# Mutating a nanobody against a DUF3565 protein

The starting design is a nanobody (VHH) modelled against a DUF3565 domain-containing protein from Hyphomicrobiales, where it sits mostly on loops.

Target: MWRLVVEAPFEEDIELAVIDDEGIHALIFPCQRLSGGWANALTGEMLEVHPTHWRAWKMQRCDACDLH

Starting nanobody: EVQLVESGGGLVQPGGSLRLSCAASGFTISNSHMAWFRQAPGKEREGVSGIDVSGGITYYADSVKGRFTISSDNAKNTVYLQMNSLRPEDTAVYYCARNEIYPYSPRSSKITTYWGKGTLVTVSS

Folding the sequences together gives this model.
Amino acid sequence: MWRLVVEAPFEEDIELAVIDDEGIHALIFPCQRLSGGWANALTGEMLEVHPTHWRAWKMQRCDACDLH
Amino acid sequence: EVQLVESGGGLVQPGGSLRLSCAASGFTISNSHMAWFRQAPGKEREGVSGIDVSGGITYYADSVKGRFTISSDNAKNTVYLQMNSLRPEDTAVYYCARNEIYPYSPRSSKITTYWGKGTLVTVSS
């Protein structure tokens, strides 16, 4: 369920989207809300994006990149 | 001009393996975030795995973690999905995807997702 971006929690992995007349346009990587704006959760890089909606990120990060 | 071409799909028995490829053109994957999605008949498209290519940082849906491995080859500008221990529920069309963010103004942006045409994976006895 998509929620309004003003409700987005800080420092949690989330999915961000722009929802408009043409549909839902979501970023395909986990993001985070930070005090300075929105960041790519994987890299920490600030994003030049103006999302309208958010929802919880459902995928699991590589928790140690314990490669065998 | 941006194009993504998936390949490597096919029919495989449960427990089998397949390796999918996503050949990219019109951009260099080395500074991109790339992801695999899948869509089974009558279901919504769902995320499978993604990779931040420059950092090698990966993530997986719970349903595929431990069985699927995403990787990249910058020299070939290609992303791979190694699928092991395949199950019938993995049957779907698999898509490679890339975002692009276009900021129109200080307060607005457009998010474009580039999708390949997909490659069919069927897991059946």
């Amino acid at each position: 369920m998509w929620r309004l971006v003003v409700e987005a929690p800080f420092e949690e992995d989330i999915e961000l989207a722009v929802i408009d007349d043409e549909g839902i346009h979501a970023l395909i990587f986990p993001c985070q809300r930070l005090s300075g704006g929105w960041a790519n959760a994987l890299t920490g890089e600030m994003l030049e994006v103006h999302p309208t909606h958010w929802r919880a990120w459902k995928m699991q990060r590589c928790d140690a990149c314990d490669l065998h | 001009e941006v194009q993504l071409v998936e390949s490597g799909g096919g029919l495989v028995q449960p427990g089998g393996s397949l390796r999918l490829s996503c050949a990219a053109s019109g951009f260099t994957i080395s500074n991109s975030h790339m992801a695999w999605f899948r869509q089974a008949p009558g279901k919504e498209r769902e995320g499978v795995s993604g990779i931040d290519v420059s950092g090698g940082i990966t993530y997986y849906a719970d349903s595929v973690k431990g069985r699927f491995t995403i990787s990249s080859d910058n020299a070939k500008n290609t992303v791979y999905l190694q699928m092991n221990s395949l199950r019938p529920e993995d049957t779907a069309v698999y898509y490679c995807a890339r975002n692009e963010i276009y900021p129109y103004s200080p307060r607005s942006s457009k998010i474009t997702t580039y999708w390949g045409k997909g490659t069919l994976v069927t897991v059946s006895s």

Numbering runs sequentially along each chain, without an antibody scheme. The binder's H33 and A35 (CDR1), F37 (framework) and N99 (CDR3) gather around target I28. To one side, CDR2 and the adjoining framework cover target P30, L42, W57 and M59 and form backbone hydrogen bonds with Q60 and C62. To the other, CDR3 lies over target V18, H25, L27 and E48 through H50.

All structures and binding outcomes here are computed, not measured.

## 1. What do Y59F, A97N and S105E do together?

Predicted binding is weaker, so the parent sequence stays. In CDR2, F59 keeps tyrosine's packing but lacks the hydroxyl that bonds to the backbone of target I28. In CDR3, position 97 still only grazes I28, and E105 makes no lasting contact. Both hydrogen bonds to target H50 disappear, while new ones form to target N40 and E48. No single mutation can be blamed.

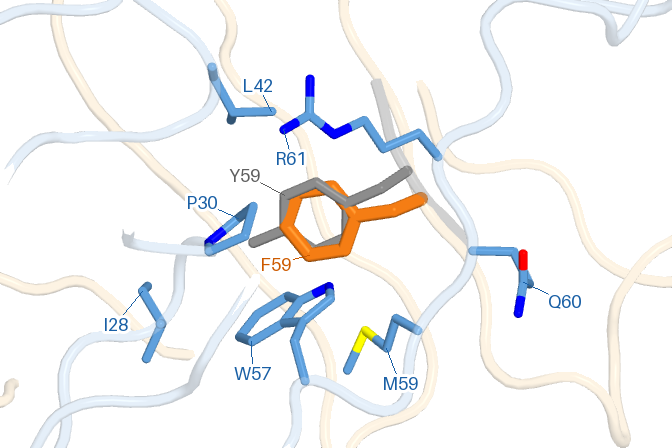
Y59F beside target I28, P30, L42 and W57, with the old side chain gray, the new one orange and target residues blue. The close-ups each come from a single predicted structure, whose polar contacts are dashed; only those that persist from model to model count as bonds in the text.

## 2. How does R98L affect binding?

Predicted binding is essentially unchanged, and R98 is retained. Arginine and leucine both just brush target I28, which suggests that the interface does not rely on a charge at this CDR3 position.

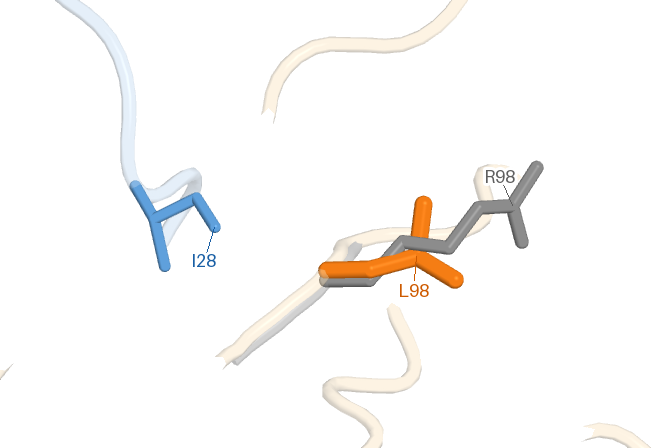
R98L near target I28.

## 3. What happens with H33Y, P103Y and I111S?

This variant has much weaker predicted binding and is dropped. It cannot be placed reliably on the target, so only the old contacts offer clues: H33 rests on target I28 and F29, P103 on target E48, and I111 on target V18, H25, L27 and V49. Small, polar serine would probably cover that last, largely hydrophobic patch poorly, though its effect is not isolated.

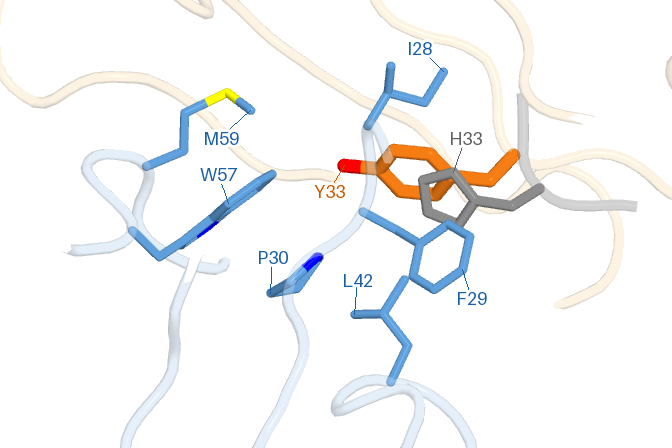
H33Y beside target I28, F29, P30 and L42.

## 4. What comes of D52W and I57Y in CDR2?

Predicted binding holds about level, and neither mutation is kept. W52 lies against target T43, which aspartate only skims, while Y57 takes over isoleucine's contact with target L42. Binder H33 gains a hydrogen bond to target N40 but leaves I28. The two large rings apparently offer no net benefit.

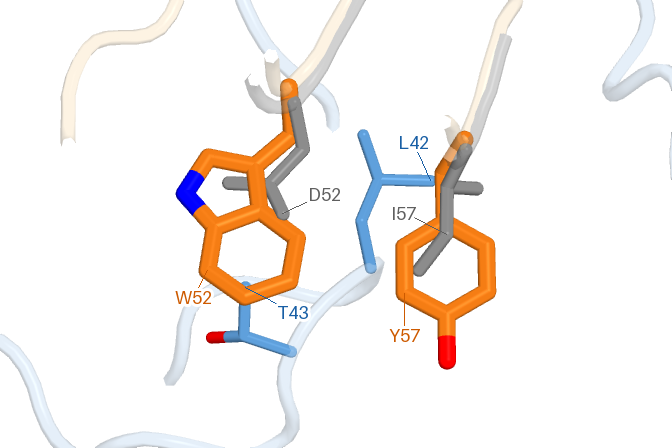
D52W and I57Y with target L42 and T43.

## 5. How do A35Y, P103R and S108Y fare?

They make predicted binding far weaker and are discarded, with no dependable pose to inspect. In the parent sequence, A35 touches target I28, P103 meets target E48, and S108 is at the fringe of target H50. Tyrosine may be too bulky for alanine's place, and losing proline may loosen CDR3, but these possibilities cannot be separated.

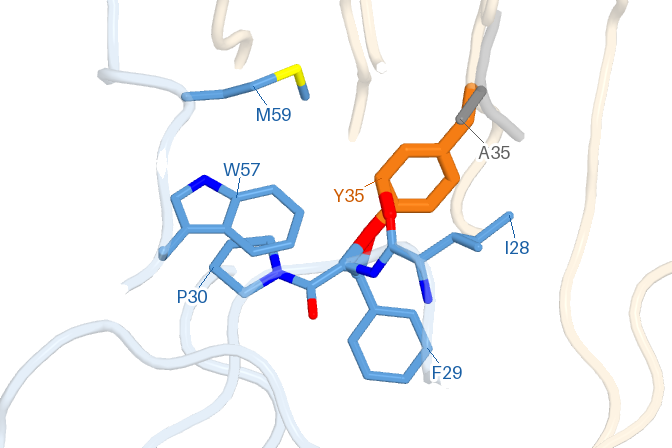
A35Y among target I28, F29, P30 and W57.

## 6. What if CDR3 takes P103E, S109R and I111R?

Predicted binding is much weaker, and the parent sequence stands. No trustworthy complex emerges. Two long, charged arginines replace residues that lie against target V49, with I111 also covering target V18 and L27. Glutamate replaces a proline next to the acidic target E48. Charge on a nonpolar patch and repulsion between acids are both plausible causes.

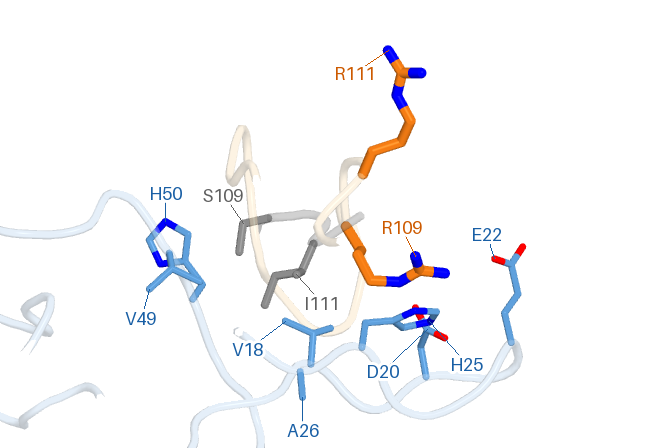
I111R and S109R, laid onto the parent's pose, near target V18, H25, V49 and H50.

## 7. What is the effect of R107K and S109N?

There is little change in predicted binding, so neither is adopted. K107 loses arginine's marginal contact with target H50. N109 leans on H50, replacing serine's bond to that residue's backbone and its contact with target V49. Binder P106 also loses its bond to H50. These CDR3 hydrogen bonds therefore seem dispensable, or replaceable by packing.

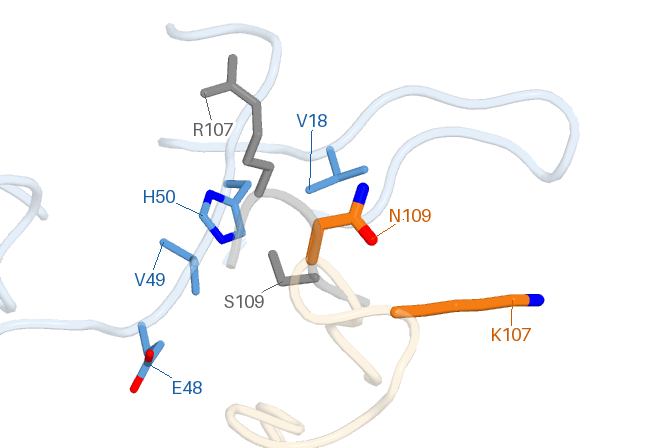
S109N and R107K near target E48, V49 and H50.

## 8. Where do D52Q and T58A lead?

Predicted binding is stronger, and this variant becomes the parent sequence. Whereas D52 hardly reaches target L42 and T43, the longer, neutral glutamine packs against both and hydrogen-bonds to target N40. A58 preserves the backbone bond to target C62, which does not use the side chain. Binder Y60 and S109 add contacts with target C65 and H50, respectively. Glutamine's reach and polar tip offer a likely explanation, although T58A may contribute.

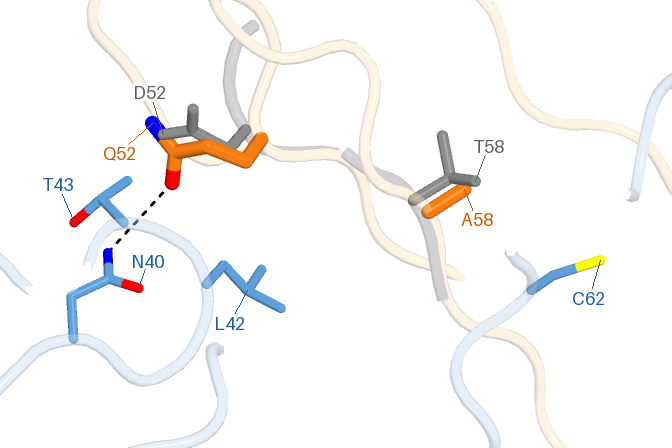
D52Q and T58A with target N40, L42, T43 and C62.

## 9. What does N99Y do alone?

It leaves predicted binding far weaker and is rejected. In CDR3, N99 hydrogen-bonds to the backbone of target A26 and I28 while fitting against L27 and I28. The tyrosine variant has no reliable pose. Its ring is probably too large for a site where a compact amide approaches the target's main chain.

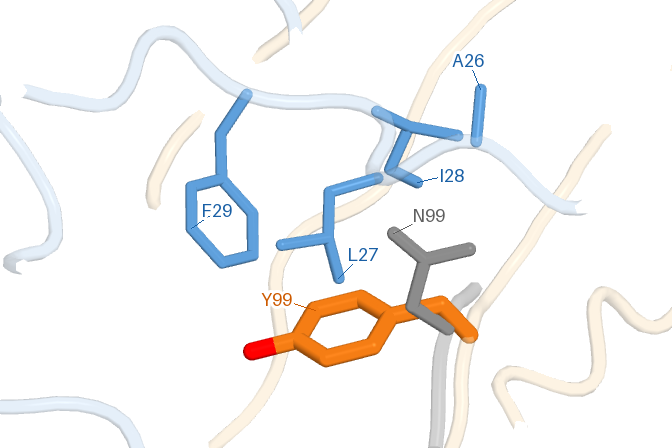
N99Y beside target A26, L27, I28 and F29.

## 10. How about Y59V, N99Y and P103N?

Much weaker binding is predicted, and the parent sequence is kept. With no credible placement, the new contacts are unknown. Valine removes the ring that covers target P30, L42, W57 and M59, and asparagine replaces the proline on target E48. However, N99Y alone causes a large loss, so this variant says little about the other two mutations.

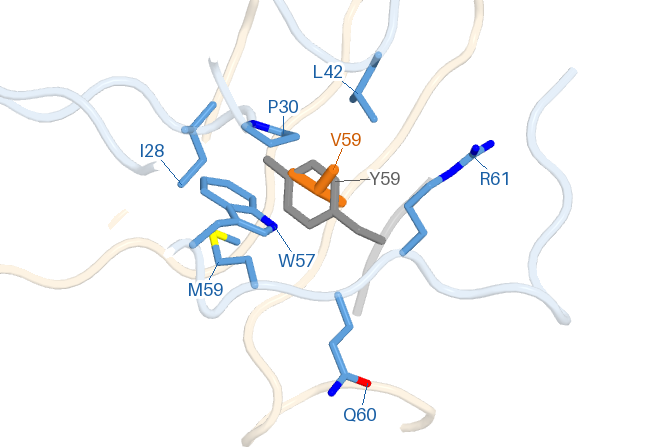
Y59V near target P30, L42, W57 and M59.

## 11. What follows from I101R, R107F and T113K?

Predicted binding is far weaker, and none of these CDR3 mutations carries forward. The variant cannot be positioned with confidence. In the parent sequence, I101 sits on the hydrophobic target pair L27 and V49, whereas R107 and T113 scarcely meet the target. A charge in place of that isoleucine is the leading suspect, though it is not tested alone.

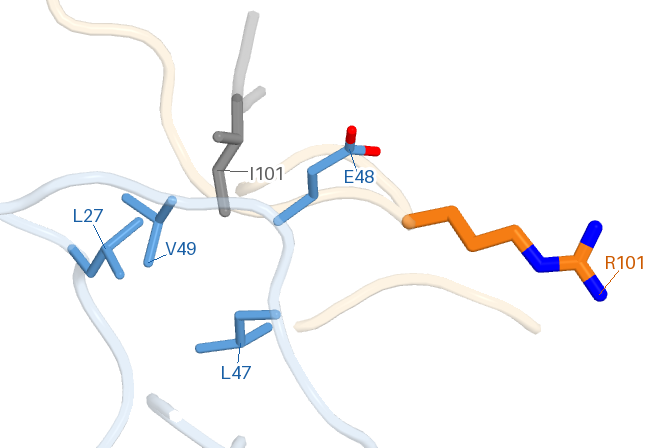
I101R, laid onto the parent's pose, with target L27, L47, E48 and V49.

## 12. How does the design respond to H33Y, R98W and S108R?

Stronger predicted binding makes this the new parent sequence. In CDR1, Y33 keeps histidine's contacts with target I28 and F29 and extends to P30 and L42, a nonpolar surface suited to a larger ring. W98 and R108 remain peripheral, like the residues they replace.

Nearby, binder I57 and Y59 gain contact with target R61, while A35 loses its packing on target I28 and Y59 its bond to it. The contacts point to Y33 without isolating it. If it does help, the loss in variant 3 presumably comes from its companions there.

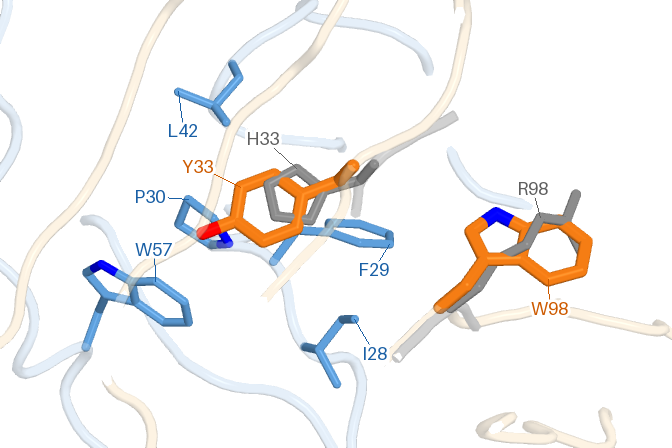
H33Y and R98W with target I28, F29, P30 and L42.

## 13. What results from Y33N, Y59F and N99D?

Predicted binding weakens, and the variant is set aside. N33 bonds to target N40 and still touches F29, but gives up I28, P30 and L42. F59 retains much of its packing while losing the bond that Y59 now makes to target D13. D99 stays on target L27 and I28 and bonds to the I28 backbone. Reduced coverage at binder position 33 or a charge beside nonpolar residues at 99 could explain the decline.

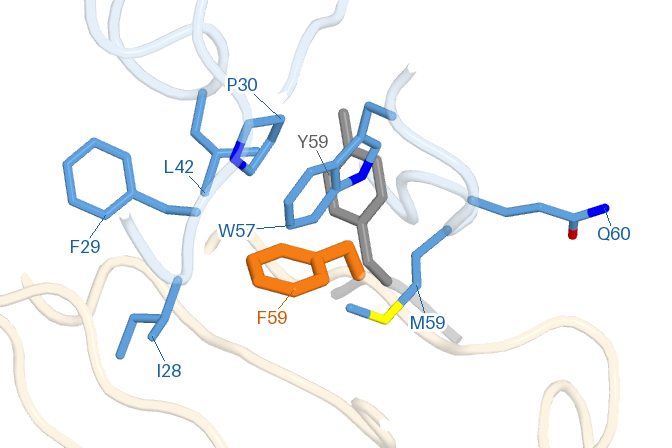
Y59F among target F29, P30, L42, W57 and M59.

## 14. What do S105D and S109P do in CDR3?

Predicted binding stays much the same, as does the parent sequence, which takes neither mutation. D105 loses serine's faint contact with target H50. P109 trades a hydrogen bond to the H50 backbone for packing along target E48, V49 and H50, an exchange that appears roughly even.

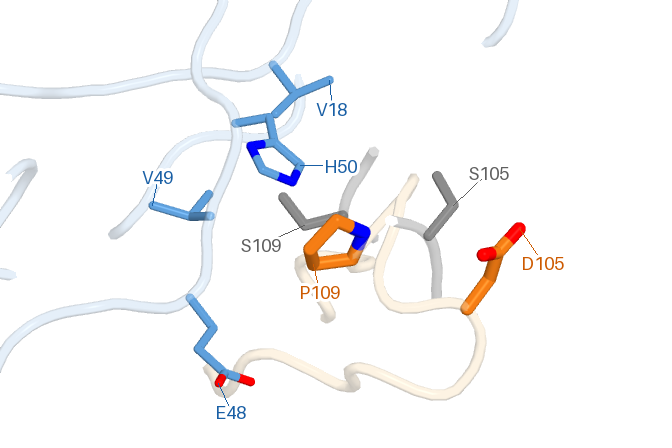
S109P and S105D near target E48, V49 and H50.

## 15. What happens with Y59T alone?

Predicted binding is stronger, and Y59T joins the parent sequence. Tyrosine bonds to target D13 and touches P30, L42, W57, M59, Q60 and R61, while threonine touches only target M59. Binder I57 also loses target R61. The contacts do not explain the gain. Perhaps a smaller residue eases crowding now that binder Y33 also reaches target P30 and L42, but that is conjecture.

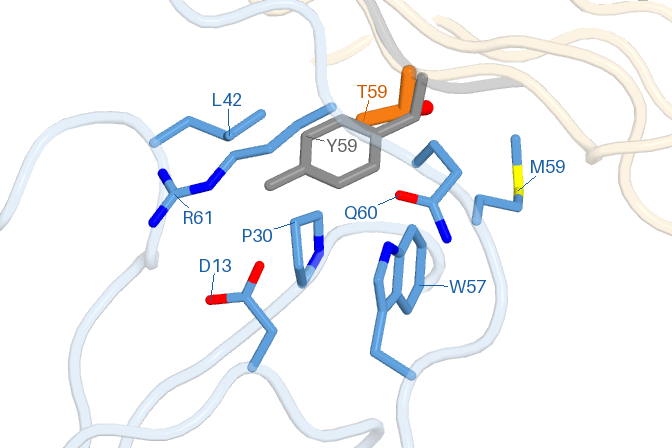
Y59T with target D13, P30, L42, W57 and M59.

## 16. How do I57V and Y104R compare with the parent?

Predicted binding is comparable, and the mutations are not kept. The shorter V57 in CDR2 only grazes target L42, where isoleucine packs, and CDR3 position 104 has no stable target contact either way. A few other CDR3 contacts, with target V18, L47 and H50, lapse at no evident cost.

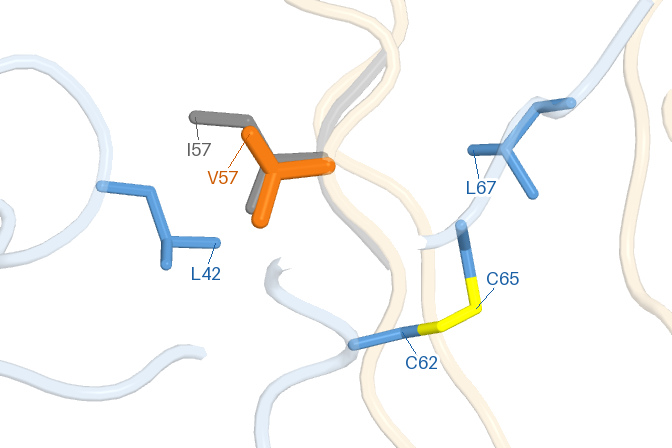
I57V near target L42, C62 and C65.

## Which design comes out best?

Variant 15 does, with much stronger predicted binding than the start and a confidently modelled interface. It carries H33Y, D52Q, T58A, Y59T, R98W and S108R.

Final nanobody: EVQLVESGGGLVQPGGSLRLSCAASGFTISNSYMAWFRQAPGKEREGVSGIQVSGGIATYADSVKGRFTISSDNAKNTVYLQMNSLRPEDTAVYYCAWNEIYPYSPRRSKITTYWGKGTLVTVSS

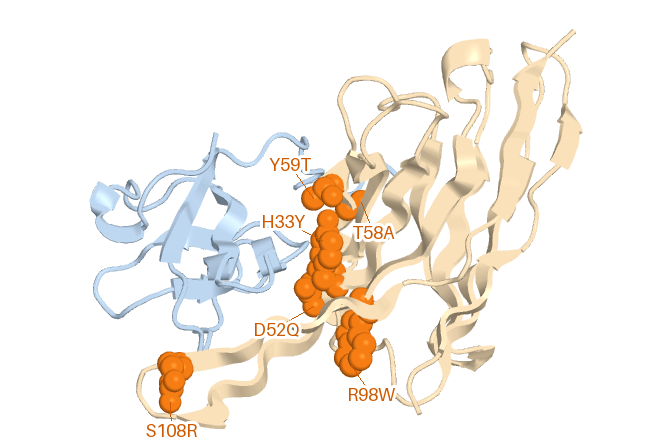
The final complex, with the target pale blue, the binder pale orange and side chains that differ from the start as orange spheres.

## What does this target want from a binder?

The predictions favor nonpolar coverage with a few well-placed polar groups. The best design has an aromatic residue at binder position 33 over target I28, F29, P30 and L42, with binder F37 also on I28. Its glutamine at 52 reaches target N40, and its compact amide at 99 meets the target backbone at A26. Aliphatic side chains at binder 101 and 111 cover target L27 and V49, and proline at 103 rests on target E48. Binder positions 58 and 60 bond through their backbones to target C62 and Q60, and between them threonine is preferred to tyrosine, at least alongside Y33.

The clearest thing to avoid is tyrosine at binder position 99. Less certainly, because the mutations come in groups, the predictions disfavor bulk at 35, charged or small polar residues in place of I101 or I111, and replacement of P103. Binder positions 57, 98, 104, 107 and 109 appear more tolerant of change.